User: What surface of the target does this antibody Fv cover? The target is a dinitrogenase iron-molybdenum cofactor protein from Methanomicrobiales, possibly a single domain.

Target sequence: MMVCVTSKGPGPDDLAEERFGRSPYFLFRDTEGGEWSSVANEFADAAGGVGPRAAQVLIDRGARVLITGNVGGNALAVIQAAGIEIYMYRESGTAGDAFQKFTAGQLKKFA

Starting design: VH: QVQLQESGPGLVKPSETLSLTCTVSGFSLRGSVVHWVRQAPGKGLEWLGVIYPVGITYYNTPFTSRLTISVDTSKNQFSLKLSSVTAADTAVYYCAREFGSALDHWGQGTLVTVSS VL: EIVLTQSPDFQSVTPKEKVTITCRASQSVRSLLHWYQQKPDQSPKLLIKHISTLQSGIPSRFSGSGSGTDFTLTINSLEAEDAATYYCQQSATLPLTFGQGTKLEIK

Predicted complex (target, then binder):
Amino acid sequence: MMVCVTSKGPGPDDLAEERFGRSPYFLFRDTEGGEWSSVANEFADAAGGVGPRAAQVLIDRGARVLITGNVGGNALAVIQAAGIEIYMYRESGTAGDAFQKFTAGQLKKFA
Amino acid sequence: QVQLQESGPGLVKPSETLSLTCTVSGFSLRGSVVHWVRQAPGKGLEWLGVIYPVGITYYNTPFTSRLTISVDTSKNQFSLKLSSVTAADTAVYYCAREFGSALDHWGQGTLVTVSS
Amino acid sequence: EIVLTQSPDFQSVTPKEKVTITCRASQSVRSLLHWYQQKPDQSPKLLIKHISTLQSGIPSRFSGSGSGTDFTLTINSLEAEDAATYYCQQSATLPLTFGQGTKLEIK
Repeated sequence: MMVCVTSKGPGPDDLAEERFGRSPYFLFRDTEGGEWSSVANEFADAAGGVGPRAAQVLIDRGARVLITGNVGGNALAVIQAAGIEIYMYRESGTAGDAFQKFTAGQLKKFA
Repeated sequence: QVQLQESGPGLVKPSETLSLTCTVSGFSLRGSVVHWVRQAPGKGLEWLGVIYPVGITYYNTPFTSRLTISVDTSKNQFSLKLSSVTAADTAVYYCAREFGSALDHWGQGTLVTVSS
Repeated sequence: EIVLTQSPDFQSVTPKEKVTITCRASQSVRSLLHWYQQKPDQSPKLLIKHISTLQSGIPSRFSGSGSGTDFTLTINSLEAEDAATYYCQQSATLPLTFGQGTKLEIK
């Protein structure tokens, strides 16, 4: 299944980002293998619609899971309506570390 | 195939409410992002607003007090209401689907004339 | 609000010639700049998204380039069917905005 991780940089060795809507990057990897891919969040500095527009990037990329530190408001509504499951990562570590903890079943699911 | 089609009355009186529907097919309403755009006769394109999944809307600043965009998933329809219209609201009105941040499919447009 | 300024407003062009239309943004739109073609009495049609990605069914004579604030639509060998009005549009921030349009006519 396709997993998205919010990240401060374009690679899995970059630090995870706790913010969803203004995350600098979204990183993607399938739990069944393959390479990481990344998308710069071109809405991170936008004046409006940041959350829903960020959520749409996940939907367009076919994400089934989001790993992030915080999500709420309109972003949360859009993500949940799309059936994307959210797991929380609020500790110091890389995007790759967050993904590994998810695959190990070590992250708490949002509500 | 993705299709959008606008419909509504072609003539609206000043001070009344303009009401349009956009009937869609060929894509899922539940993950879809639809925009409304208008074009006054002989003029350029003007963005009115957008509706995101679960009915989250954003409107262009001049219209925030007059514009309502909504969705009815049971009817495969998006709706636009613009209250207190004047002659300046005479335009062709389009609905358009967003994919990958661009408006990749547009309806045919419907002309609305505001006249007494 | 991001203002998009196109140049020229109007151009009369001989078939087979190269046409260049520019779009300048009042601030960076990153890669979120798109081009539309509108023929008389028709709805707009997406030609190019994200600066340079040509849409399915659009002839290869169309291309886009640029970055940040300065963008160009090129028609490499104009055909009679290309007579239309062309719009750039940014999706980097709300409200979405369009350029004022460039009308191309055939000589």

Reply: It covers two helical stretches, P52 to D60 and N74 to A82, and the loop from E42 to G49. Binder residues are marked HC (heavy chain) or LC (light chain), and unmarked residues are the target's. Numbering is sequential along each chain, not by an antibody scheme. All structures and binding changes here are computed, and none is confirmed by measurement.

User: Call the best design so far the template. If LC L94D were the only difference from it, would binding stay the same?

Reply: No, it is predicted to fall sharply. The leucine, in CDR-L3, rests against G48 and R53. With aspartate the binder cannot be placed reliably, so there are no new contacts to read. Losing a nonpolar contact may be the cause. The starting design remains the template.

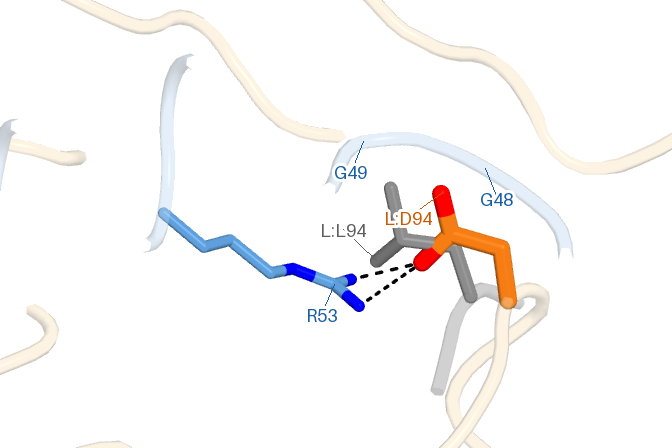
LC L94D near G48, G49 and R53, with the old side chain gray, the new one orange and target residues blue. Dashes in these pictures mark polar contacts in a single prediction; the description keeps to bonds found in a majority of the models.

User: Is HC V33S an upgrade over the template?

Reply: No, it is predicted to be a sideways move. This CDR-H1 valine lies against Q56, which serine only grazes. That side-chain contact seems to contribute little, and the template keeps valine.

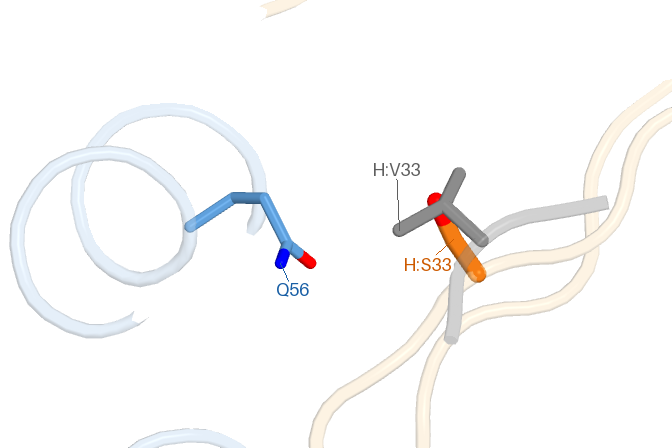
HC V33S beside target Q56.

User: Is the binder improved by HC Y52N?

Reply: It appears not; predicted binding is far worse. The CDR-H2 tyrosine sits against P52 and R53, while the asparagine variant has no dependable binding orientation. A broad ring probably covers proline and the arginine stem in a way a short amide cannot. Tyrosine stays.

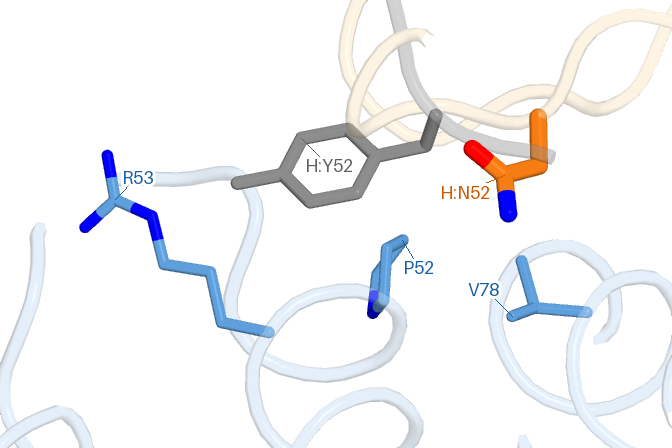
HC Y52N with target P52, R53 and V78.

User: With LC A92E as the only mutation, would binding hold level?

Reply: No, a large drop is predicted. This CDR-L3 alanine hydrogen-bonds to R53 through its backbone. Glutamate might seem a natural partner for arginine, but the modelled complex becomes too uncertain to interpret. There may be no room for a long, charged side chain, and alanine is retained.

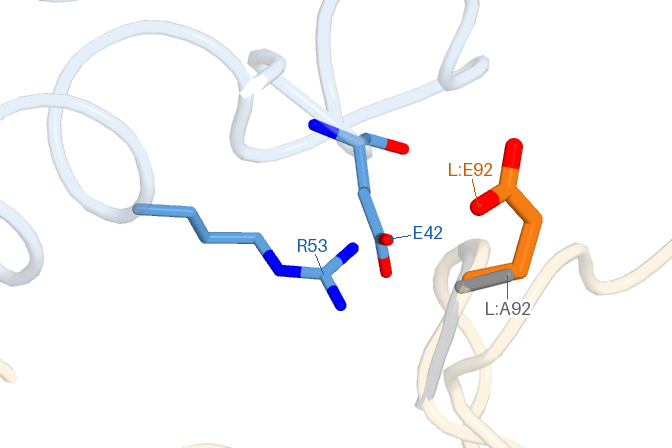
LC A92E laid onto the earlier design's pose, with target E42 and R53.

User: Does HC Y58K count as an upgrade?

Reply: No, computed binding is about level. The CDR-H2 tyrosine leans on G49 and P52, whereas lysine finds no lasting contact. The binder also sits differently, so this round does not show that the ring is dispensable in the original arrangement. The template is unchanged.

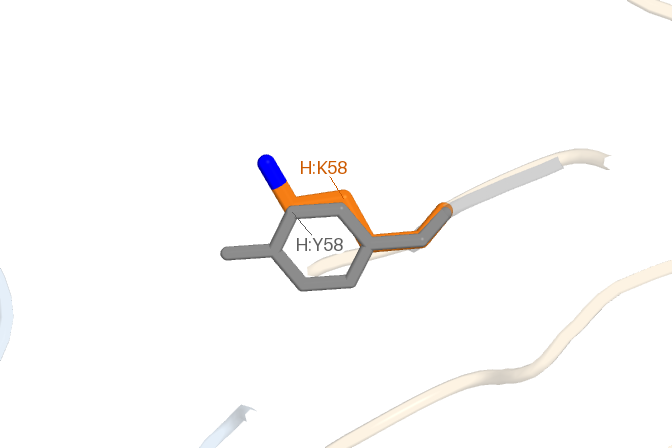
HC Y58K, with the old binder laid onto the new pose and no target residue close enough to draw.

User: Does HC Y52A improve the binder?

Reply: It appears not; predicted binding worsens greatly. Alanine removes the ring that meets P52 and R53, and no trustworthy placement emerges. A polar and a nonpolar replacement both fare badly, which suggests that tyrosine's size and shape matter. It stays.

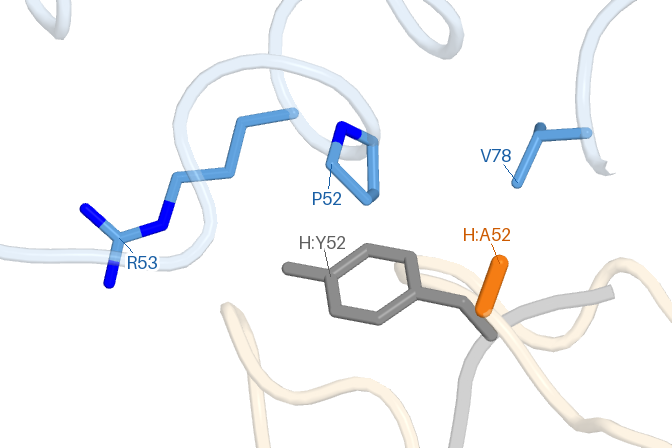
HC Y52A with target P52, R53 and V78.

User: If only HC G31T changed, would binding remain the same?

Reply: No, it is predicted to increase. This CDR-H1 position keeps its backbone hydrogen bond to Q56, and threonine adds contact with A82. Its methyl group plausibly suits that small nonpolar patch, which glycine cannot reach. This variant becomes the template.

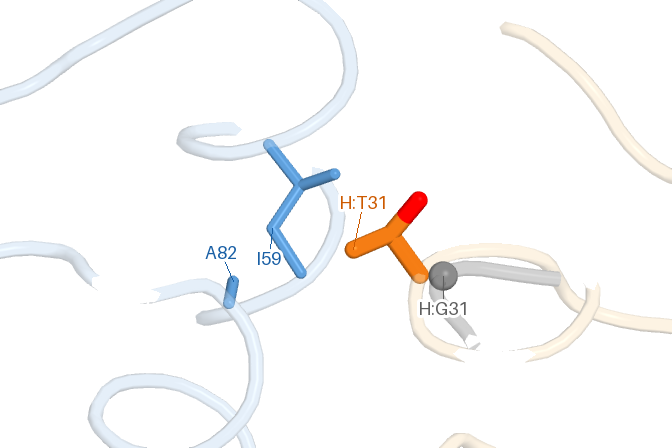
HC G31T near target I59 and A82.

User: Is LC T93N an upgrade over that template?

Reply: Yes, it is a predicted upgrade. In the current template, this CDR-L3 threonine only brushes R53. Asparagine also reaches lightly to A46 and A47, and LC R30 gains a hydrogen bond to the E42 backbone. The light chain may settle better against the target loop. The mutation is carried forward with HC G31T.

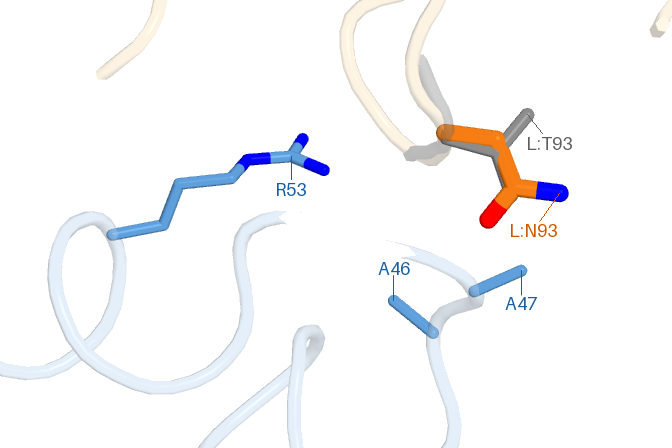
LC T93N with target A46, A47 and R53.

User: Is the binder improved by LC L32H?

Reply: It appears not; modelled binding worsens. Like the CDR-L1 leucine, histidine lies against E42 and F43, and it adds a hydrogen bond to E42. However, LC R30 loses its bond to the E42 backbone. The new bond may not repay that loss and the cost of burying a polar ring. Leucine stays.

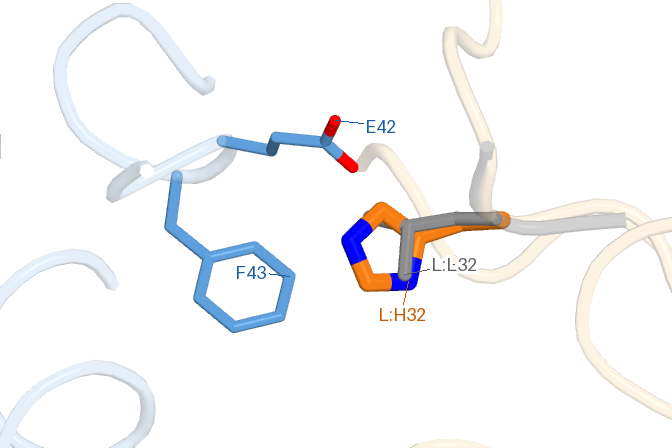
LC L32H beside target E42 and F43.

User: Would binding be unchanged with LC S31I alone?

Reply: Yes, it is expected to stay about the same. The CDR-L1 serine hydrogen-bonds to E42 through both backbone and side chain. Isoleucine trades these bonds for packing against E42, and the LC R30 bond to that residue also goes. The added packing may offset the losses. The template keeps serine.

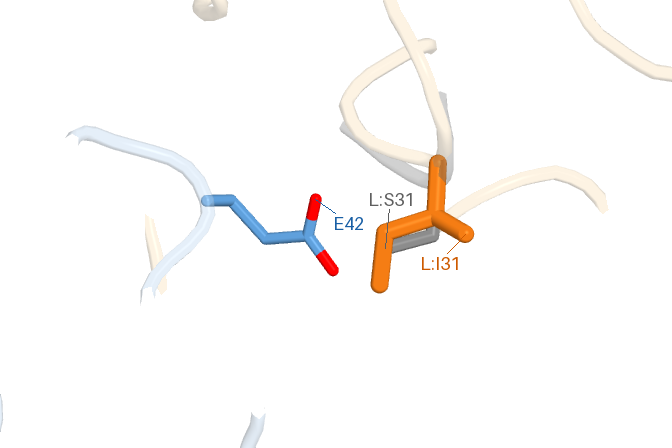
LC S31I beside target E42.

User: Is HC S101Y a step up from the template?

Reply: No, it is a large predicted downgrade. The CDR-H3 serine just skims F43, and tyrosine makes fuller contact with it. Yet HC G100 loses its backbone hydrogen bond to D60, and LC L94 comes away from R53. The bulky ring probably pushes its neighbours out of place, and it is not adopted.

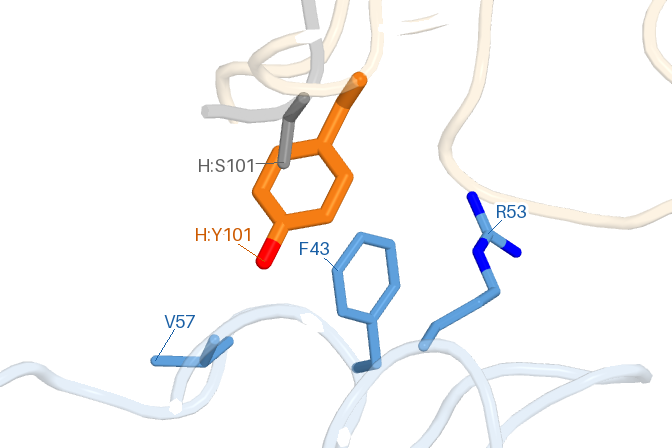
HC S101Y with target F43, R53 and V57.

User: Is the present template improved by LC L94D?

Reply: It appears not; predicted binding is again far worse, though this round offers contacts to read. Aspartate replaces leucine's packing against R53 with a salt bridge, and HC Y52 gains a hydrogen bond to the same arginine. Meanwhile, the backbones of LC S91 and LC A92 lose their bonds to R53. The charge seems to draw the arginine out of a better arrangement. Leucine stays.

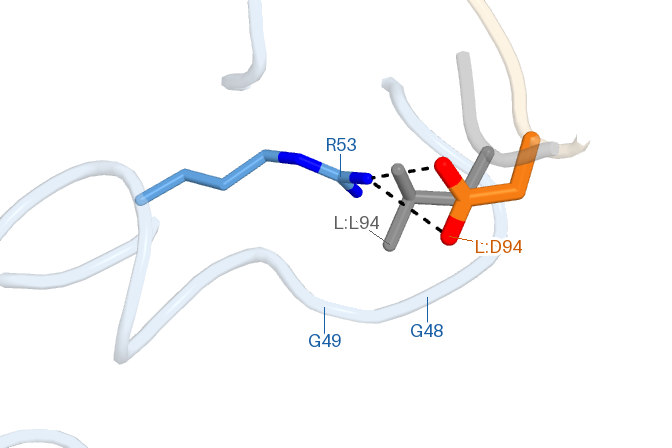
LC L94D with target G48, G49 and R53.

User: If HC S101N were the sole difference, would binding remain the same?

Reply: No, it is predicted to decrease. Asparagine meets F43 more fully than serine does and nothing is lost elsewhere, so the contacts do not explain the drop. Crowding would fit both replacements, since the larger tyrosine costs more. Serine is kept.

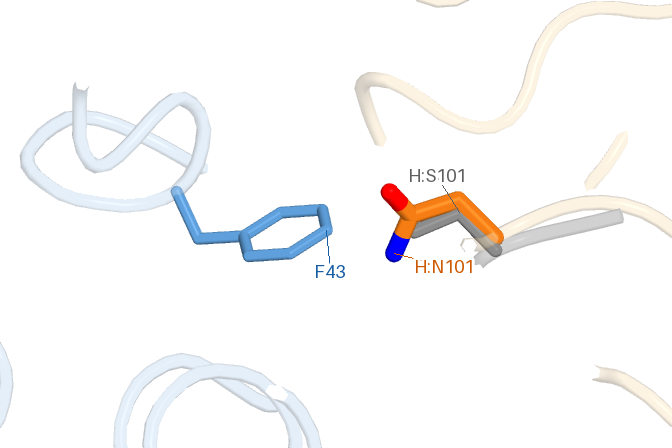
HC S101N beside target F43.

User: Is HC V54A an upgrade?

Reply: Yes, by prediction it is. At this CDR-H2 position, alanine rests on A77 as valine does, while HC G100 loses its backbone bond to D60. These contacts do not account for the gain, although a smaller side chain may fit more easily against the helix. The mutation joins the template.

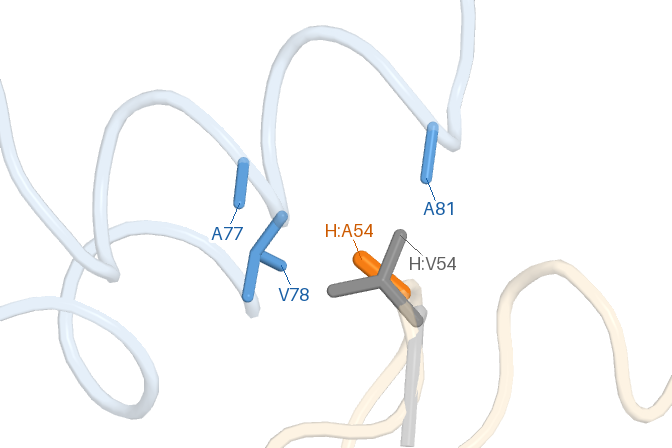
HC V54A with target A77, V78 and A81.

User: Is the binder improved by LC R30K?

Reply: It appears not; computed binding hardly moves. Lysine keeps the CDR-L1 arginine's hydrogen bond to the E42 backbone, adds packing there and forms a salt bridge with D45. The HC G100 bond to D60 also returns. Against that, LC N93 loses its packing against A47, and LC L94 loses its backbone bond with A47 and its contact with G48. The changes seem to cancel, and arginine stays.

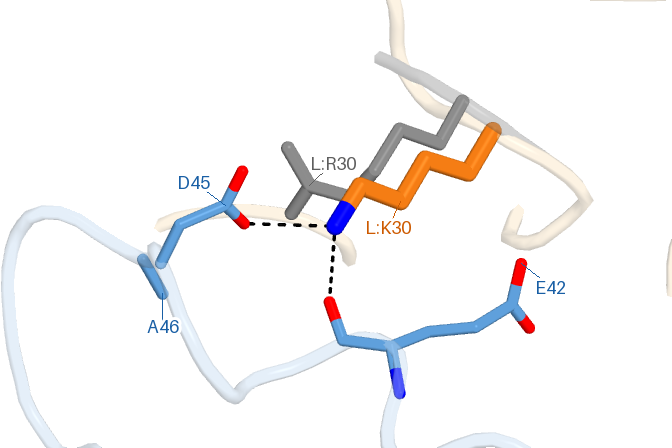
LC R30K with target E42, D45 and A46.

User: Which design ranks best overall?

Reply: The one carrying HC G31T, HC V54A and LC T93N: VH: QVQLQESGPGLVKPSETLSLTCTVSGFSLRTSVVHWVRQAPGKGLEWLGVIYPAGITYYNTPFTSRLTISVDTSKNQFSLKLSSVTAADTAVYYCAREFGSALDHWGQGTLVTVSS VL: EIVLTQSPDFQSVTPKEKVTITCRASQSVRSLLHWYQQKPDQSPKLLIKHISTLQSGIPSRFSGSGSGTDFTLTINSLEAEDAATYYCQQSANLPLTFGQGTKLEIK

It is predicted to bind far better than the start, and its interface is modelled with confidence.

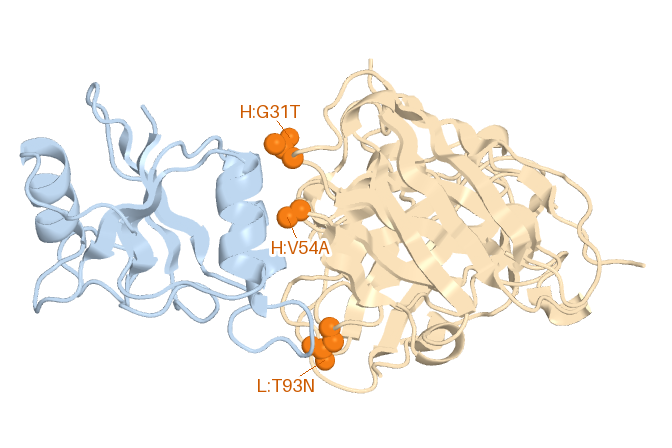
The whole final complex, with the target pale blue, the binder pale orange and the side chains that differ from the start as orange spheres.

User: What does this target want from a binder?

Reply: The predictions favor preserving the setting around R53: the aromatic HC Y52 against P52 and R53, backbone hydrogen bonds from LC S91 and LC A92, and the nonpolar LC L94 beside G48. Along the helices, they prefer threonine at HC 31, reaching A82, and the small alanine at HC 54, against A77. Along the loop, they prefer asparagine at LC 93, which bonds to the A47 backbone in the final model, leucine at LC 32 against E42 and F43, and a small serine at HC 101.

HC 33, LC 30 and LC 31 tolerate the replacements tried, as does HC 58 with a changed pose. The predictions argue against shrinking HC Y52, enlarging HC S101, or placing acids at LC 92 or LC 94. A new salt bridge or hydrogen bond on this surface has to be weighed against the contacts it displaces.